The binder covered a surface of short helices, neighboring loops and a small stretch of β-strand on a flavin reductase-like domain-containing protein from Enterobacterales. All structures and effects on binding were computed, and none was tested by experiment.

Target sequence: MQAVSKSEFCDAMSQICAAVHIITTAGVAGRGGFTATAVCSLSDSPPSLLVCMRRESAQHDLFKRNGHFCVNALSYAQANLAGVFADKNTEMDKRYASADWQTLRTGSPALKNALLNVDCVLENLHETTTHSIFIGRIVAIEKWQSRHSLVYFDRAYRYVKKIDAAIA

Starting design, an 85-residue helical minibinder: SRLERIVREFKEIQKDSGPEEAKQLVRSYLQKAVSKGDYELLEEAIEVARNKLKREDYRALMLKIAGYARDDPRAYRVVLRAALQ

Predicted starting complex, target first:
Amino acid sequence: MQAVSKSEFCDAMSQICAAVHIITTAGVAGRGGFTATAVCSLSDSPPSLLVCMRRESAQHDLFKRNGHFCVNALSYAQANLAGVFADKNTEMDKRYASADWQTLRTGSPALKNALLNVDCVLENLHETTTHSIFIGRIVAIEKWQSRHSLVYFDRAYRYVKKIDAAIA
Amino acid sequence: SRLERIVREFKEIQKDSGPEEAKQLVRSYLQKAVSKGDYELLEEAIEVARNKLKREDYRALMLKIAGYARDDPRAYRVVLRAALQ
Repeated sequence: MQAVSKSEFCDAMSQICAAVHIITTAGVAGRGGFTATAVCSLSDSPPSLLVCMRRESAQHDLFKRNGHFCVNALSYAQANLAGVFADKNTEMDKRYASADWQTLRTGSPALKNALLNVDCVLENLHETTTHSIFIGRIVAIEKWQSRHSLVYFDRAYRYVKKIDAAIA
Repeated sequence: SRLERIVREFKEIQKDSGPEEAKQLVRSYLQKAVSKGDYELLEEAIEVARNKLKREDYRALMLKIAGYARDDPRAYRVVLRAALQ
């Protein structure tokens, strides 16, 4: 049974609204970071998520060797930053100079004034032919004041805005 | 106009998410302008920063953007001059 074409796949995926993140690490292997939409919660027992990464990426080995990473969900105000961390022609030092960073628990860079930071220890790695699935156990979380989640939908950056919390 | 749109976005973000996120929006426009060599956008974003940010935040932001623009002499001069105002 033959798979759909690459064109059909890309067209279909463009119709799935996806939150935009920057995945970051720093440690013994160096500092890395890339823009991603392939992030999914996995379990609450233990609290865990997954991130997909292309195996041929220069950063793949960095994340594997460091053994930890932070998932930084972006606010709408950070749309340009998403572009910076997606641009293969932008050196890592230039990427990091585009924003302000802190750390939480693992030492992975955590983006200040994001929507959310989810700091993870790499628990498992599952390789496919072209991509690896990095499974992260969540060890720290920071939530910020932003009310505008950055999403990618219909081939464009857009946003989803929070509604005021229900009054208790 | 583009400038009017940026001002509108700034006000909405500031109202909904506070002054730090609104400042981040302006930083994003400044960095985009430098990266693309869009000097008209650069001047527009500087004007928004000058008119909307506290003096201390404006100066700090301009100095950061000057460092970001190091490899573009035209952008560097524009931003550095703005930082001294």

Replacements were always in the binder. Each trial was built on and compared with the baseline, the best design up to that point.

## Trial 1

Arg5Gln, Glu21Trp and Gln31Val together ranked far higher and became the baseline. In helix 2, Glu21 had hydrogen-bonded to target Ser75 and Ser146. The broad indole of Trp21 lay against target Ala77, Asn113 and Trp144 through Ser146, and bonded to the Asn113 backbone. Val31 still rested on target Ser98 but lacked glutamine's hydrogen bond, while position 5 remained outside the interface. Wider coverage by tryptophan was a plausible explanation, though it was not isolated.

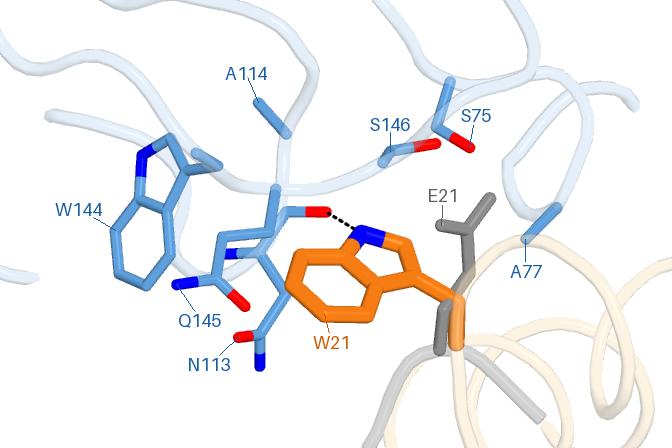
Glu21Trp near target Ala77, Asn113 and Trp144, with the old side chain gray, the new one orange and target residues blue. These views use one predicted model apiece and draw its polar contacts as dashes; the text counts only contacts that most of the models share.

## Trial 2

Gln24Glu was computed to be favorable and was carried forward. Whereas the glutamine had only grazed the target, Glu24 hydrogen-bonded to target Gln78 and leaned on Asn113. Binder Asp71 also gained a salt bridge to target Lys94. These gains apparently outweighed placing a negative charge near target Asp100.

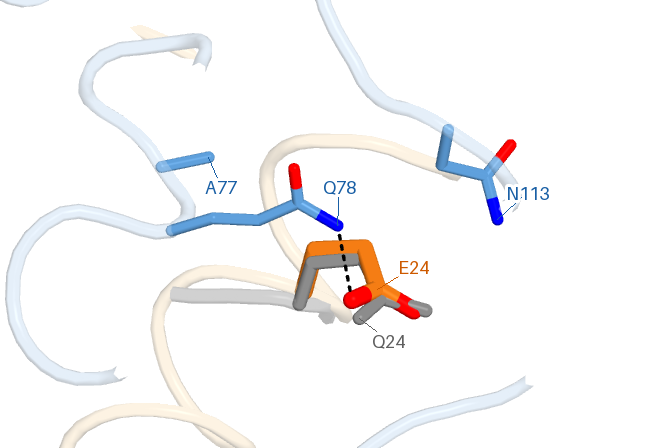
Gln24Glu beside target Ala77, Gln78 and Asn113.

## Trial 3

Ser28Asn ranked far lower. Serine had nestled against target Gln78 and Asn80, hydrogen-bonding to the latter. Asparagine also reached target Ala77 and bonded to the Asn80 backbone, but binder Glu9 lost contact with target Tyr76. The larger side chain may have shifted the binder.

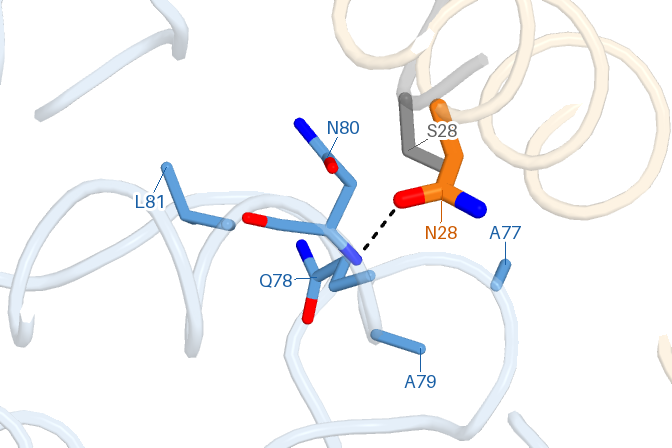
Ser28Asn among target Ala77, Gln78 and Asn80.

## Trial 4

Lys64Leu was expected to hurt binding. This helix 4 lysine had formed a salt bridge with target Asp100, which the uncharged leucine barely reached. Losing that charge pair was the likely cost.

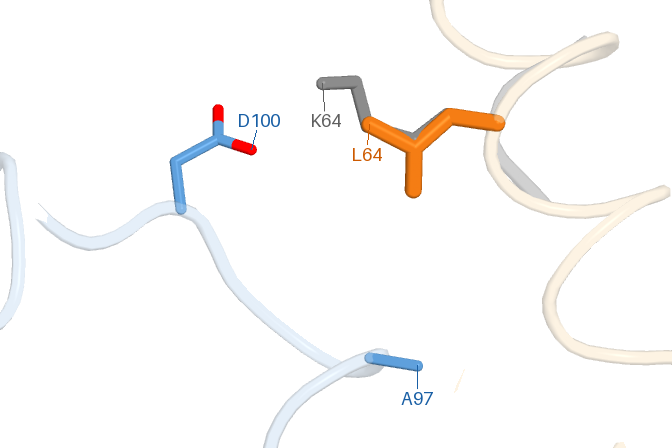
Lys64Leu near target Ala97 and Asp100.

## Trial 5

With Glu9Asp, Tyr29Arg and Ala69Lys, the design ranked far lower and had no reliable modeled placement. Glu9 in helix 1 had hydrogen-bonded to target Tyr76, Tyr29 had brushed target Asn80, and Ala69 had made no lasting contact. Aspartate may have been too short, but its effect could not be separated.

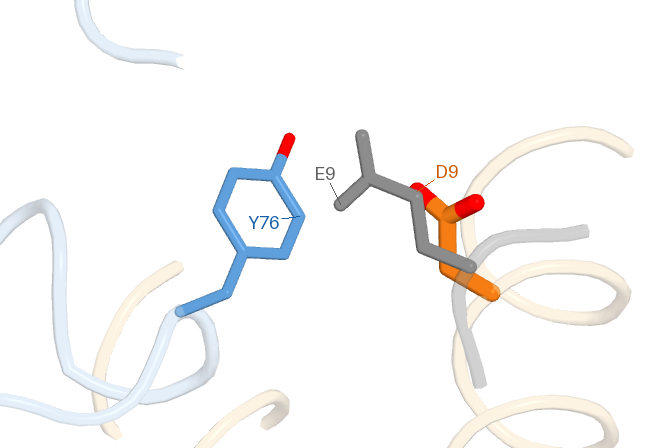
Glu9Asp beside target Tyr76.

## Trial 6

Ser28Ala was computed to be unfavorable. Alanine still touched target Asn80 but had no hydroxyl to bond with it, and binder Glu24 lost its hydrogen bond to target Gln78. Alongside the larger penalty for asparagine, this suggested that position 28 needed both small size and polarity.

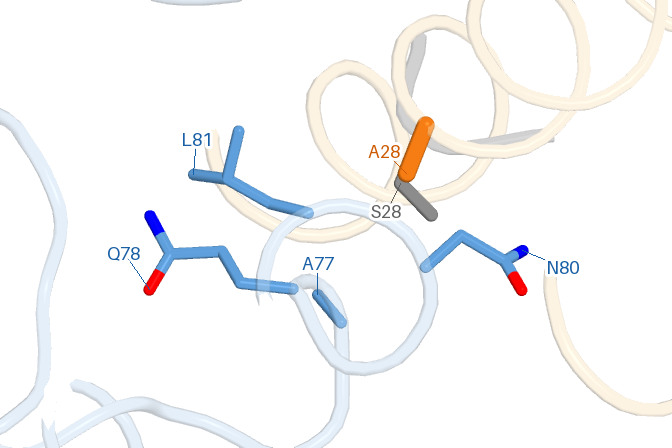
Ser28Ala beside target Gln78 and Asn80.

## Trial 7

Glu9Leu, Ile13Leu and Val31Asp were together expected to hurt greatly, and the binding arrangement became uncertain. Leu9 could not reproduce the hydrogen bond to target Tyr76, and Leu13 reshaped a side chain that had met target Ala77. Asp31 put a charge where valine had rested on target Leu81 and Ser98, possibly a costly place to shed water.

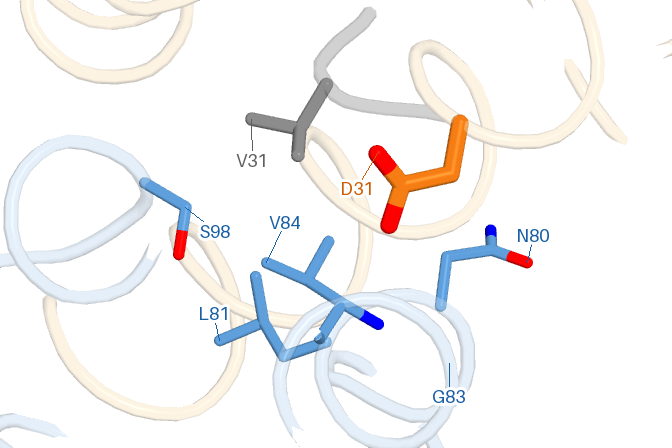
Val31Asp near target Leu81 and Ser98, with the variant overlaid on the earlier design's pose.

## Trial 8

The combination of Trp21Glu, Ser28Pro and Tyr68Glu ranked far lower, with no convincing modeled complex. It removed the indole beside target Trp144 and the helix 4 ring lying on target Lys94, Ala97 and Ser98. Proline also eliminated the serine hydroxyl and could have distorted helix 2.

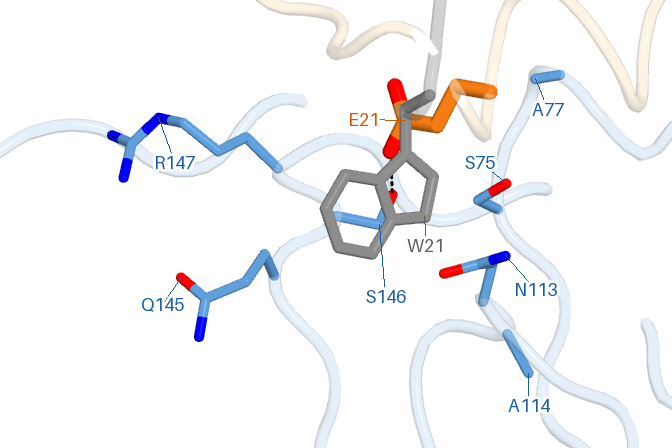
Trp21Glu near target Ala77, Asn113 and Ser146.

## Trial 9

Arg27Trp, Lys32Tyr and Ser35Val ranked higher, and all were retained in the baseline. Position 27 exchanged a salt bridge with target Asp100 for contact with target Ser98 and a hydrogen bond to its backbone. Tyr32 extended lysine's contact with target Asn80 to Gly83, and Val35 settled against target Val84, which serine had scarcely reached. Binder Glu12 also engaged target His148 and Tyr159. Added nonpolar contact along helix 2 may have explained the joint gain.

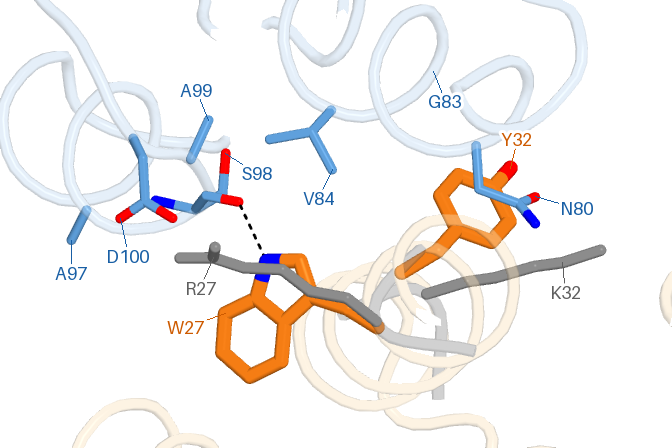
Arg27Trp and Lys32Tyr near target Asn80, Gly83, Ser98 and Asp100.

## Trial 10

Leu25Phe, Tyr32Arg and Lys64Asp were computed to be highly unfavorable, leaving the binder's position unresolved. Phenylalanine added bulk where leucine had met target Ala77, and arginine displaced the ring over target Asn80 and Gly83. Asp64 probably turned attraction to target Asp100 into repulsion.

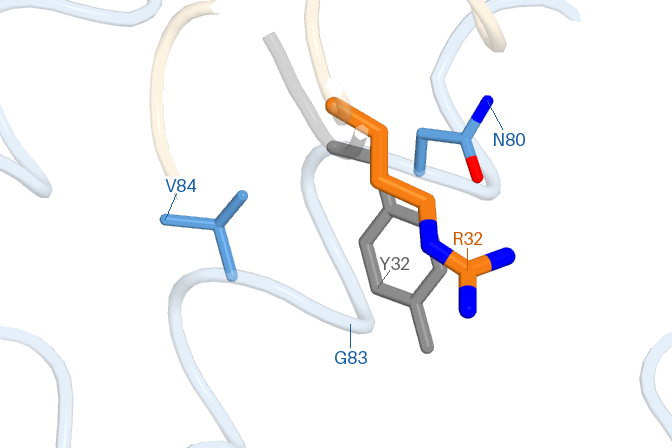
Tyr32Arg near target Asn80, Gly83 and Val84.

## Trial 11

A variant carrying Glu9Tyr, Asp16Lys and Tyr68Phe ranked far lower and could not be placed with confidence. Lys16 put a positive charge where aspartate had paired with target Lys161, a plausible source of repulsion. The carboxylate facing target Tyr76 was also removed, as was the hydroxyl of the ring beside target Lys94.

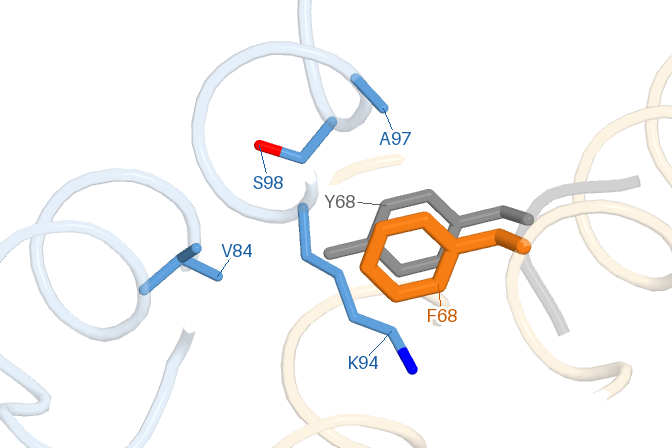
Tyr68Phe beside target Lys94, Ala97 and Ser98.

## Trial 12

Lys23Ile, Tyr68Trp and Leu84Arg were expected to hurt substantially. Trp68 preserved tyrosine's contacts with target Lys94, Ala97 and Ser98, and binder positions 23 and 84 had no stable target contact before or after. Elsewhere, contacts with target Tyr76, Val84 and Ser146 were lost. Contacts at the replaced positions did not explain the decline.

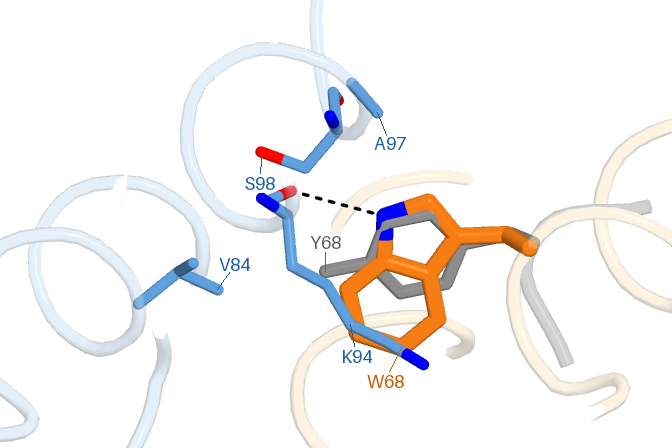
Tyr68Trp near target Val84, Lys94 and Ser98.

## Trial 13

In helix 1, Glu12Asn, Asp16Glu and Ser17Asp ranked lower. Asn12 kept a hydrogen bond to target His148 but lost glutamate's contact with target Tyr159 and salt bridge to Lys161. Glu16 maintained its own bridge to Lys161, and Asp17 preserved serine's hydrogen bonds to target Ser146, Arg147 and His148. Binder Ile13 left target Tyr76 and Ala77 for His148, suggesting a shift of the helix.

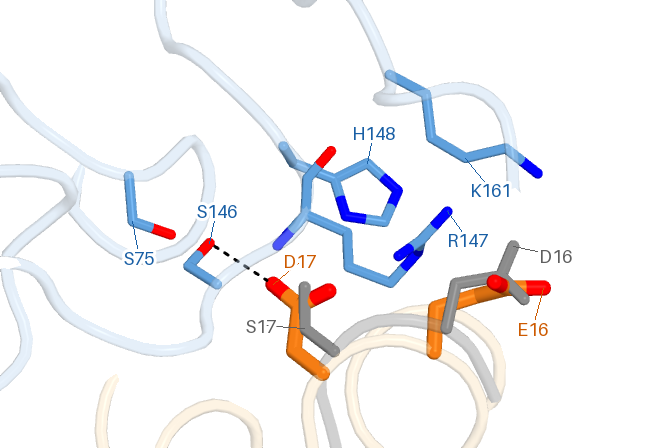
Ser17Asp and Asp16Glu near target Ser146, His148 and Lys161.

## Trial 14

Glu12Thr, Tyr32Asn and Val35Thr were computed to be strongly unfavorable. The short Thr12 hardly reached target His148 and lost Tyr159 and Lys161. Asn32 hydrogen-bonded to target Asn80 but no longer covered Gly83, while the more polar Thr35 only skimmed target Val84. The new hydrogen bond apparently could not offset these losses.

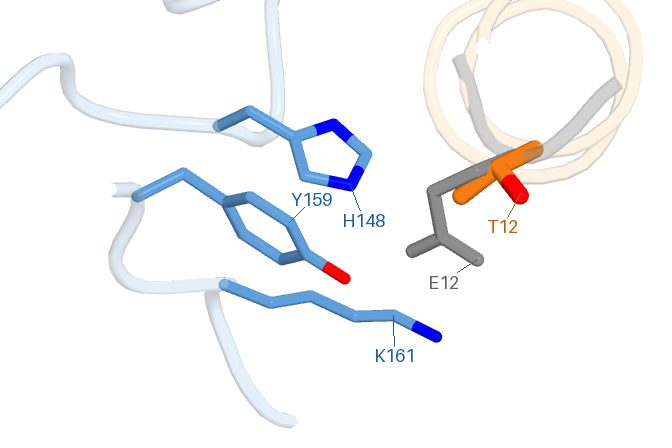
Glu12Thr near target His148, Tyr159 and Lys161.

## Trial 15

Glu20Phe, Glu24Ala and Tyr32Ser ranked far lower, yielding no dependable binding geometry. Glu20 had been marginal, just brushing target Asn113. The other replacements removed the carboxylate bonded to target Gln78 and the ring over target Asn80 and Gly83, and so seemed likelier causes.

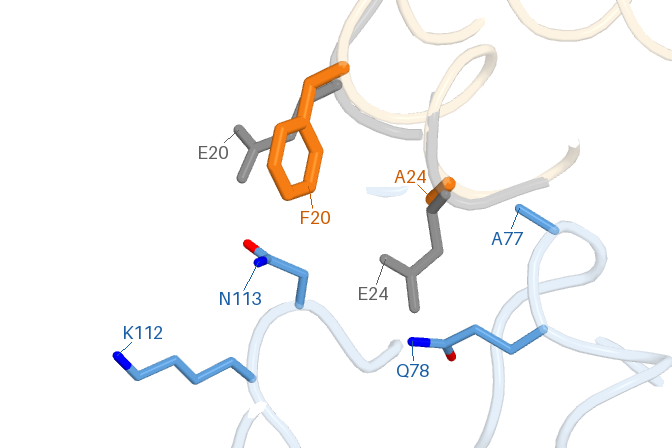
Glu24Ala and Glu20Phe near target Ala77, Gln78 and Asn113.

## Trial 16

Ser28Arg, Val35Leu and Lys64Glu were expected to hurt severely, and no well-defined complex emerged. Ser28, by then hydrogen-bonded to the backbone of target Ala77, probably left too little room for arginine. Leucine enlarged the side chain facing target Val84, and Glu64 set a like charge opposite target Asp100.

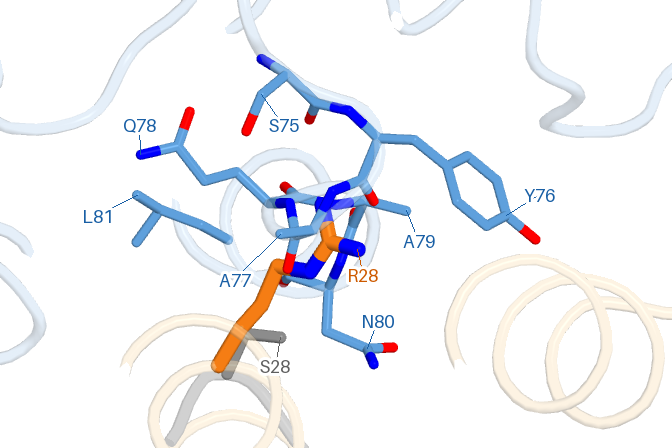
Ser28Arg near target Ala77, Gln78 and Asn80, with the variant superimposed on the earlier design's pose.

## Trial 17

Glu9Arg ranked far lower. Arginine lost the hydrogen bond to target Tyr76 and barely met that residue. Binder Glu12 also lost its hold on target His148 and Lys161, suggesting that Glu9 had helped seat helix 1.

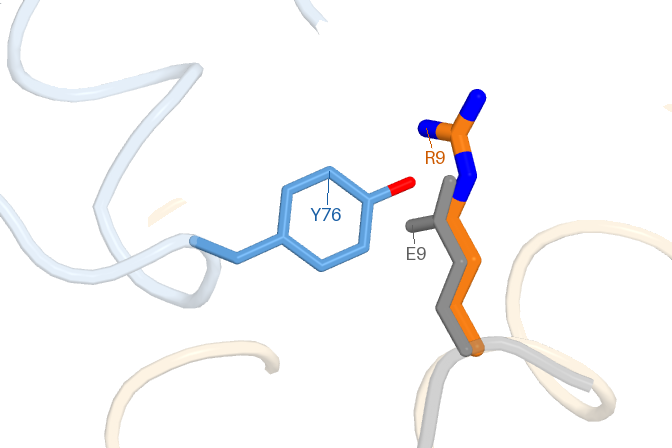
Glu9Arg beside target Tyr76.

## Final design

The best design came from trial 9 and carried Arg5Gln, Glu21Trp, Gln24Glu, Arg27Trp, Gln31Val, Lys32Tyr and Ser35Val. It ranked far higher than the start, with a confidently predicted interface.

Final sequence: SRLEQIVREFKEIQKDSGPEWAKELVWSYLVYAVVKGDYELLEEAIEVARNKLKREDYRALMLKIAGYARDDPRAYRVVLRAALQ

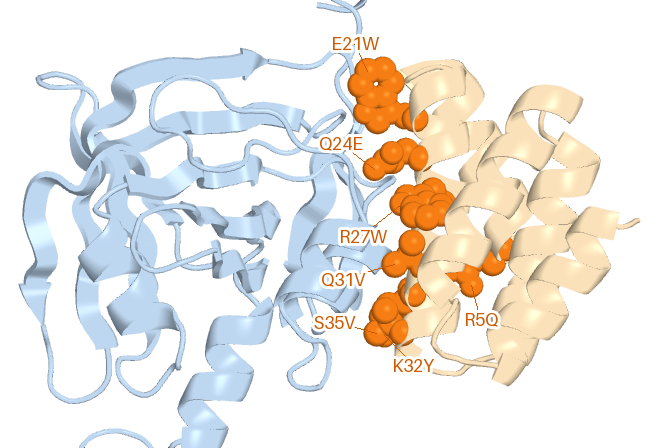
The final complex, with the target pale blue, the binder pale orange and side chains that differ from the start as orange spheres.

## What the predictions favored

Single replacements gave the clearest guidance for the binder: glutamate at 9 facing target Tyr76, glutamate at 24 facing target Gln78, a small hydroxyl side chain at 28, and lysine at 64 opposite target Asp100.

Grouped replacements supported, less directly, aromatic and nonpolar coverage along binder helix 2: Trp21 beside target Asn113 and Trp144, Trp27 and Val31 on target Ser98, Tyr32 over target Asn80 and Gly83, and Val35 against target Val84. The best design also kept acidic Glu12 and Asp16 near target Lys161, Ser17 bonded to target His148, and Tyr68 on target Lys94 and Ser98.

The predictions argued against arginine at binder position 9, added bulk or loss of the hydroxyl at 28, and loss of the positive charge at 64. More tentatively, they disfavored shortening Glu12, removing the ring at 32, and introducing a positive charge opposite target Lys161.